Nanobody variants against the copper chaperone CopZ

The starting design is a 124-residue nanobody that sits against helices and neighboring loops of its target, the copper chaperone CopZ from Bacillota. The structures here are predictions, and every outcome is computed from them rather than measured.

Target sequence: MTKKIYIEGMTCNHCAKAVENALKGLHGVMSASVNLAEKYAVVELHHPIEDEKFVAAVDDAGYKVVKIE

Starting design: EVQLVESGGGLVQPGGSLRLSCAASGFTVYEATMGWFRQAPGQEREFVALIFRRTTVTNYSDSAKGRFTISRDNAKNTVYLQMNSLKPEDTGVYFCAARSRGSGTSSREDWQYWGQGTQVTVSS

Folding the sequences together gives this model.
Amino acid sequence: MTKKIYIEGMTCNHCAKAVENALKGLHGVMSASVNLAEKYAVVELHHPIEDEKFVAAVDDAGYKVVKIE
Amino acid sequence: EVQLVESGGGLVQPGGSLRLSCAASGFTVYEATMGWFRQAPGQEREFVALIFRRTTVTNYSDSAKGRFTISRDNAKNTVYLQMNSLKPEDTGVYFCAARSRGSGTSSREDWQYWGQGTQVTVSS
């Protein structure tokens, strides 16, 4: 199962890697990949994860989730 | 000056429970992402649990999920790790850690402050 997470504040590849690492660190996340140009991350999940975990992880990395679909 | 002081470790039988405490000074635990790591002899320090800054949102390692609970007491400026259903493989030194910003939830390199550790031994 996948989720697309739109994120503000990512301006460089270092920023994108920080967000990928933050999302990969969550229990249940198989993979995370950032599209810097379109300002979103795609996560692959083992099981459903509460949206607030994505929000908290991205905020912890220094960026802001604007929506999740 | 930032300090983290762990306590509550000890010897416990398999299936037992322990609650670890991490008393913080020099910063407010609510404003930091707080975590627990552990290290068994001959192994690298590994992530156990965290609670995200300014929230009650938590994240756990596979081995901790369902057995351990991290929590924060803002009035005491203290973080806890409640460990239930303990197994011999949980044996190790448990470290409290803190960060104000991160780049990954489980990477030890992202954590700025560390306690001295408290020993947990699970043995029959």

Numbering is sequential along each chain, with no antibody scheme. In the binder's CDR2 loop, Phe52 and Val57 lie against the target helix bearing Ala56, Arg53 pairs with target Asp59, and Asn59 reaches the backbone around target Leu26. Binder Thr33 in CDR1 and Arg99 and Gly102 in CDR3 converge on target Asp60. Each mutant is made from and compared with the reference, meaning the best design so far.

Q: How does S103V, in CDR3, fare?

A: It is far inferior by the score. Binder Ser103 rests against target Ala18, and with valine the complex has no reliable predicted arrangement. Branching so near the backbone may strain the loop, though the contacts cannot confirm this.

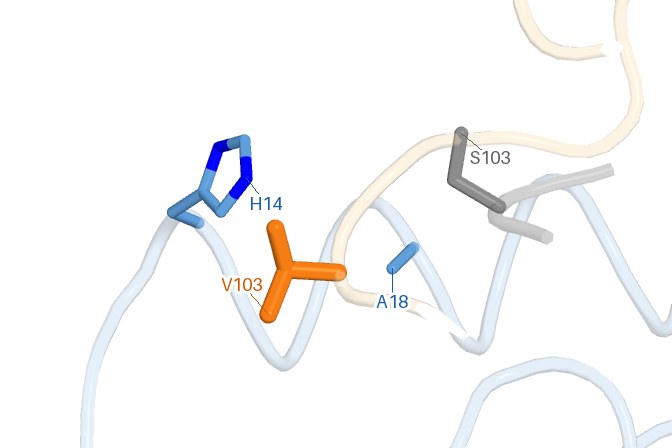
S103V laid onto the reference pose, with the old side chain gray, the new one orange, and target His14 and Ala18 blue. Dashes in these pictures mark polar contacts in a single prediction; some don't hold up in repeat predictions, and the text doesn't count them.

Q: What follows from F52M, in CDR2?

A: The calculation strongly disfavors it. Binder Phe52 nestles among target Leu26, Ala56, Ala57 and Asp60, whereas the mutant cannot be placed with confidence. Methionine is also hydrophobic, but a flexible chain probably fills this patch less well than a flat ring.

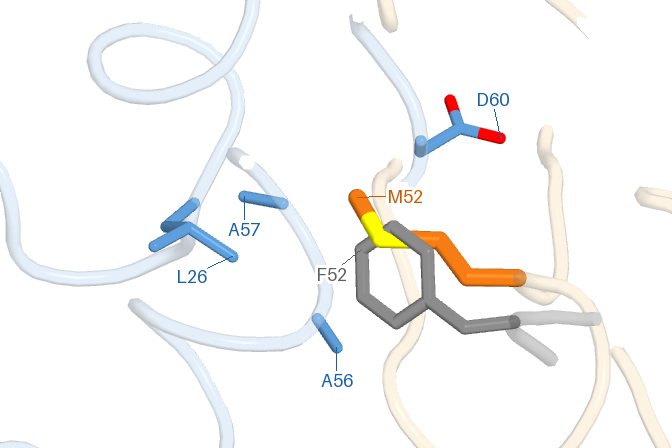
F52M beside target Leu26, Ala56, Ala57 and Asp60.

Q: What does D110S, late in CDR3, do?

A: It is predicted to bind better and is carried forward in the new reference. Neither residue keeps steady contact with CopZ, but binder Arg101 gains a salt bridge to target Asp59, a hydrogen bond to its backbone, and contact with target Asp60. Removing a negative charge from the loop may free the arginine to face these acidic residues.

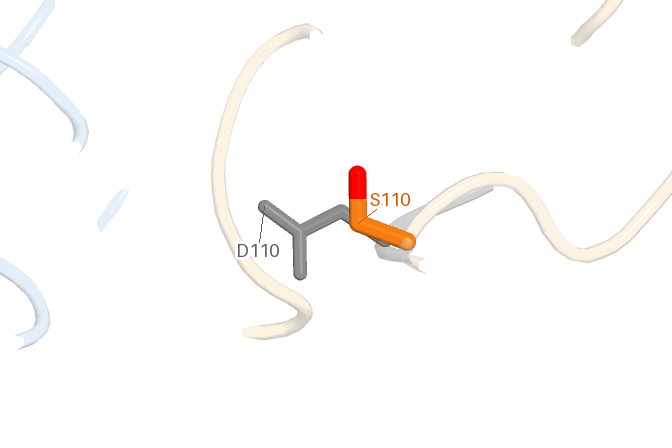
D110S, with no target residue near enough to draw.

Q: How does N59T, in CDR2, compare?

A: It is predicted to bind much worse. Binder Asn59 hydrogen-bonds to the backbone of target Gly25 and His27 and leans on Leu26 between them. With threonine the pose is uncertain, perhaps because this shorter polar side chain cannot reproduce those bonds.

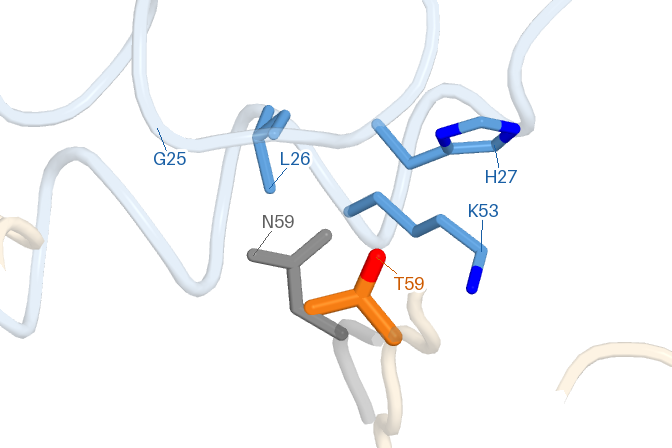
N59T with target Gly25, Leu26, His27 and Lys53.

Q: What happens with G102L, in CDR3?

A: The mutant is heavily disfavored by the calculation. Binder Gly102 makes a backbone-to-backbone hydrogen bond with target Asp60, while leucine holds no lasting contact. A side chain here may prevent the close approach or backbone shape that the bond requires.

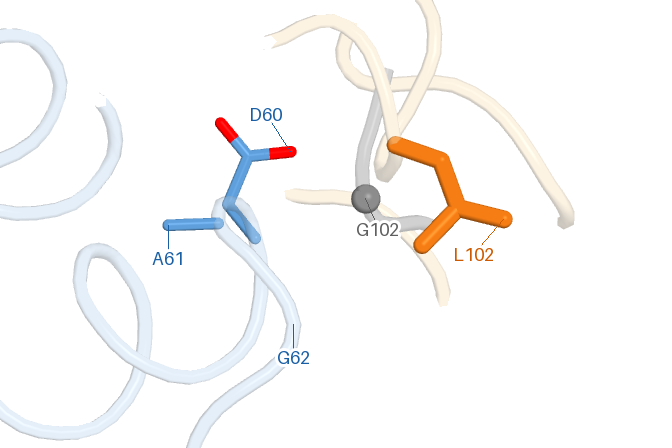
G102L near target Asp60, Ala61 and Gly62.

Q: Where does F52D, in CDR2, rank?

A: By the score it is far inferior. The ring that covers target Leu26, Ala56 and Ala57 is gone, and no dependable pose emerges. Aspartate would put a negative charge on a largely nonpolar patch beside target Asp60, probably compounding the loss of the ring.

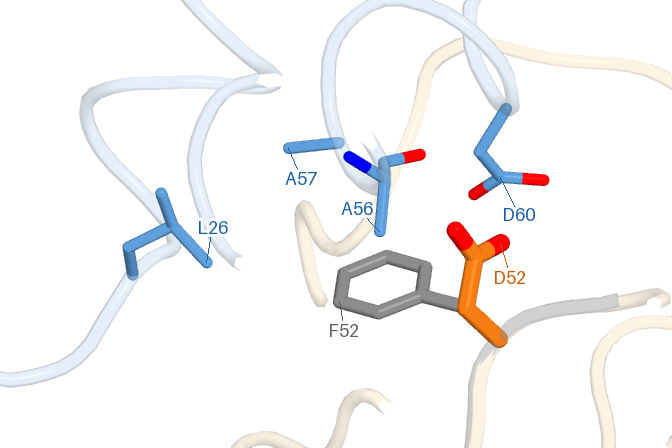
F52D laid onto the reference pose, with target Leu26, Ala56, Ala57 and Asp60.

Q: What is the effect of G102K, in CDR3?

A: Predicted binding is worse. Lysine reaches target Gly62, but the backbone bond to target Asp60 disappears, and binder Arg101 no longer rests against that aspartate. The new contact, or a positive charge near an acidic surface, may explain why lysine costs less than leucine.

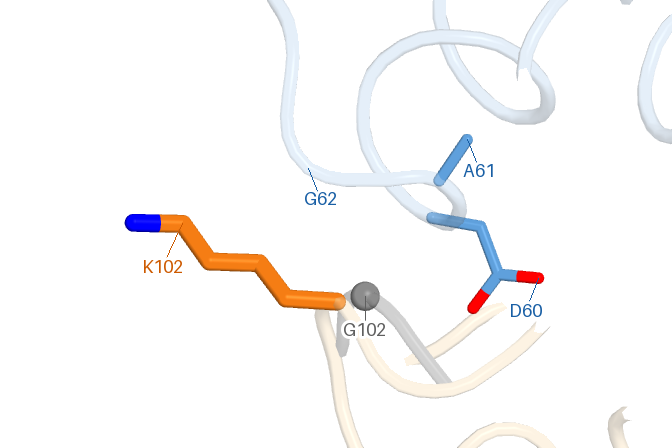
G102K near target Asp60, Ala61 and Gly62.

Q: How does N59M, in CDR2, turn out?

A: It is strongly disfavored by the calculation. Methionine lies against target Gly25 and Leu26 but lacks asparagine's hydrogen bonds. The bonds from binder Thr58 to target Lys53 and from binder Asp62 to target His27 also vanish, although binder Lys65 gains one to that histidine. Nonpolar contact seems a poor substitute for the polar network.

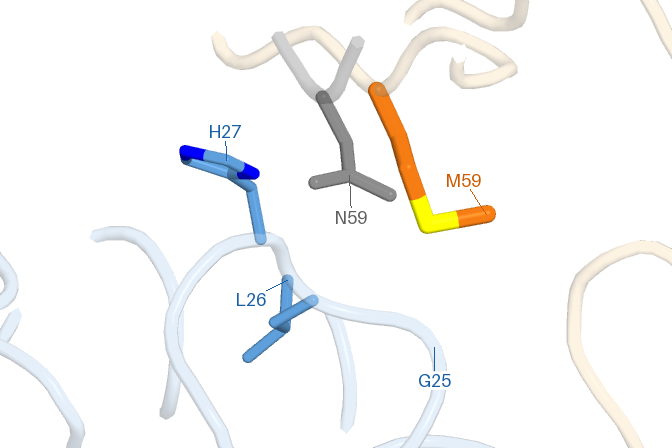
N59M with target Gly25, Leu26 and His27.

Q: And N59V, at the same position?

A: This mutant is far inferior by the score. Valine's side chain cannot hydrogen-bond to target Gly25 or His27, and the binder's placement becomes unreliable. Together with threonine and methionine, it suggests that the site needs both the reach and the amide of asparagine.

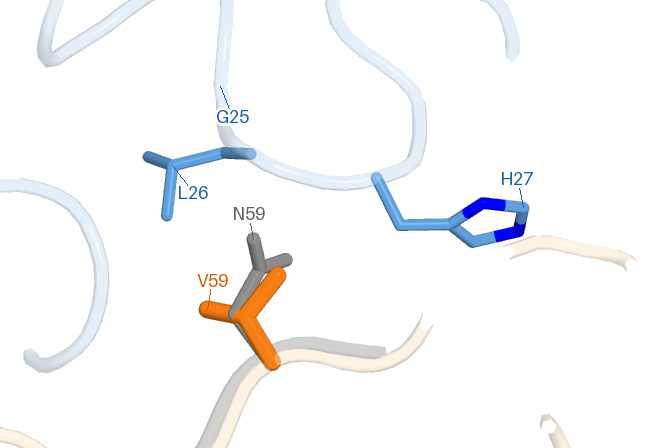
N59V with target Gly25, Leu26 and His27.

Q: What comes of R101M, in CDR3?

A: It is expected to bind much worse. Binder Arg101 forms a salt bridge with target Asp59, bonds to its backbone, and lies along target Asp59, Asp60 and Gly62. Methionine only grazes Asp60, so a long chain without the charged tip appears insufficient.

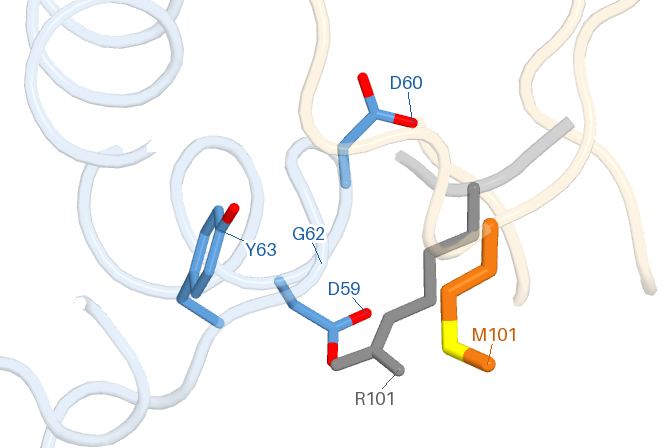
R101M beside target Asp59, Asp60, Gly62 and Tyr63.

Q: How does G102I, in CDR3, fare?

A: The calculation disfavors it by a wide margin. The backbone bond to target Asp60 is lost, isoleucine finds no stable partner, and the binder shifts on the target. Leucine, lysine and isoleucine all forfeit this bond, which points to a need for glycine's small size or flexibility.

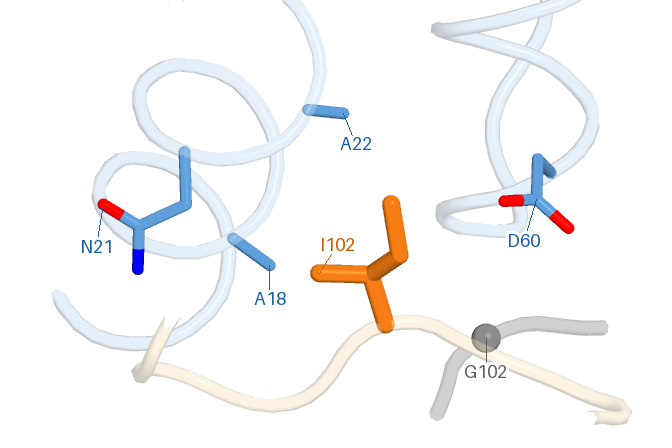
G102I, with the reference binder laid onto the new pose, near target Ala18, Asn21, Ala22 and Asp60.

Q: What does R99N, in CDR3, do?

A: Modelled binding is much worse. Binder Arg99 forms a salt bridge with target Asp60, and the mutant yields no trustworthy pose. Asparagine is shorter and neutral, so it presumably can neither reach the carboxylate as well nor balance its charge.

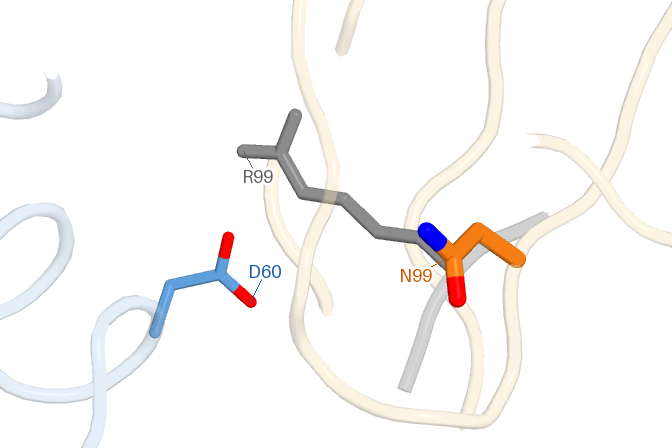
R99N beside target Asp60.

Q: How does R53A, in CDR2, compare?

A: It proves far inferior by the score. Alanine gives up the salt bridge to target Asp59 and makes no steady contact in its place. Binder Arg101 also loses its bond to that aspartate's backbone and its contact with target Gly62, suggesting that Arg53 helps hold CDR3 in position against the target.

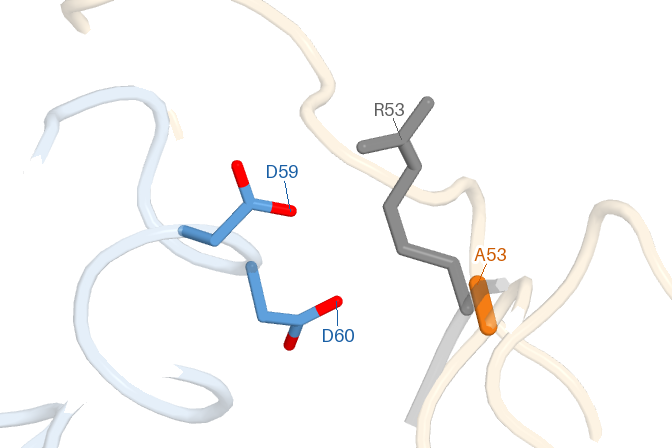
R53A with target Asp59 and Asp60.

Q: What follows from V57R, in CDR2?

A: It is predicted to bind far worse. Binder Val57 fits against target Glu52, Lys53 and Ala56, but with arginine no convincing arrangement is found. Despite the acidic residues nearby, a long, positive side chain may crowd the helix or be repelled by target Lys53.

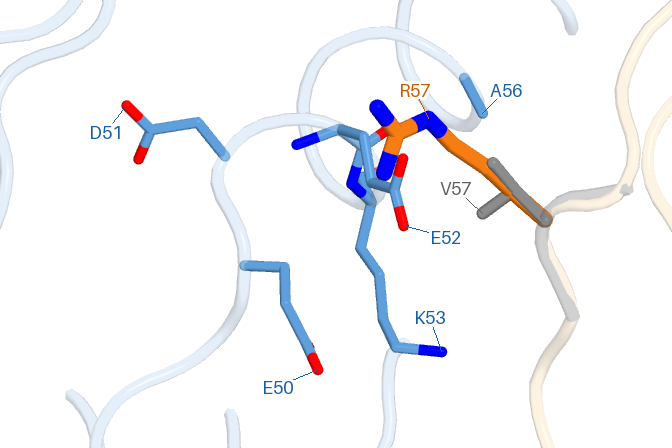
V57R laid onto the reference pose, with target Glu50, Asp51, Glu52, Lys53 and Ala56.

Q: What happens with G104M, in CDR3?

A: The calculation favors it, and it joins D110S in the reference. Binder Gly104 has no steady contact, whereas methionine settles against target Ala22 and Ala61. These small nonpolar residues plausibly leave room for a flexible hydrophobic chain to cover them.

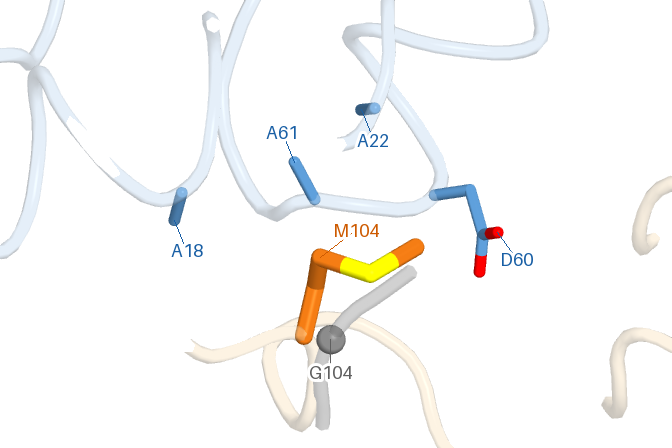
G104M near target Ala18, Ala22, Asp60 and Ala61.

Q: Where does S103Y, in CDR3, rank?

A: It is superior by the score and is kept. In this reference binder Ser103 no longer touches CopZ steadily, and neither does the tyrosine replacing it. However, binder Arg101 gains close contact with target Asp59 and a hydrogen bond to the backbone of target Tyr63, while binder Thr105 bonds to the backbone of target Ala61. The benefit looks indirect, perhaps through loop shape. Bulk alone is thus unlikely to explain the valine result, though that edit is made in a different background.

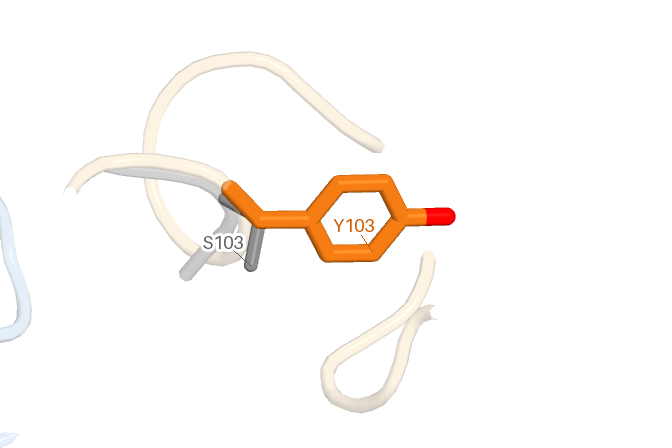
S103Y, with no target residue near enough to draw.

The best design overall is D110S+G104M+S103Y. It is far superior to the starting design by the score, and its interface is predicted with confidence.

Final design: EVQLVESGGGLVQPGGSLRLSCAASGFTVYEATMGWFRQAPGQEREFVALIFRRTTVTNYSDSAKGRFTISRDNAKNTVYLQMNSLKPEDTGVYFCAARSRGYMTSSRESWQYWGQGTQVTVSS

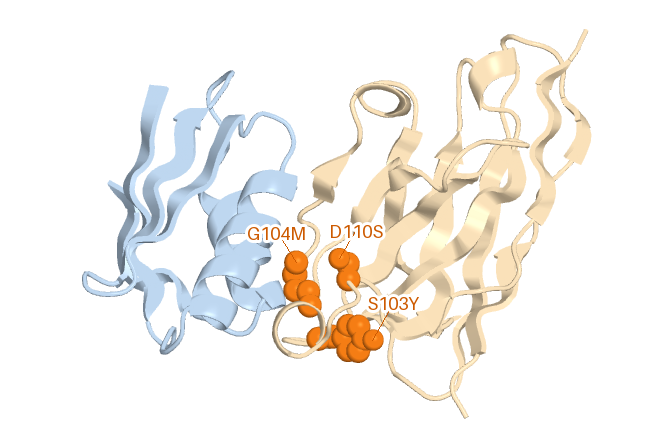
The whole final complex, with the target pale blue, the binder pale orange, and the side chains changed by D110S+G104M+S103Y as orange spheres.

The predictions favor a binder that meets target Asp59 and Asp60 with arginines at positions 53, 99 and 101, and keeps glycine at 102 for the backbone bond to target Asp60. In CDR2 they favor an aromatic ring at 52 over target Leu26, Ala56 and Ala57, a compact valine at 57, and asparagine at 59 to bond with the backbone of target Gly25 and His27. Methionine at binder position 104 adds nonpolar contact, retained with target Ala22 in the final model, while tyrosine at 103 and serine at 110 appear to help neighboring CDR3 residues engage.

On the binder, the calculations argue against neutral replacements for those arginines, bulky side chains at 102, loss of the ring at 52 or the amide at 59, arginine at 57, valine at 103 and aspartate at 110.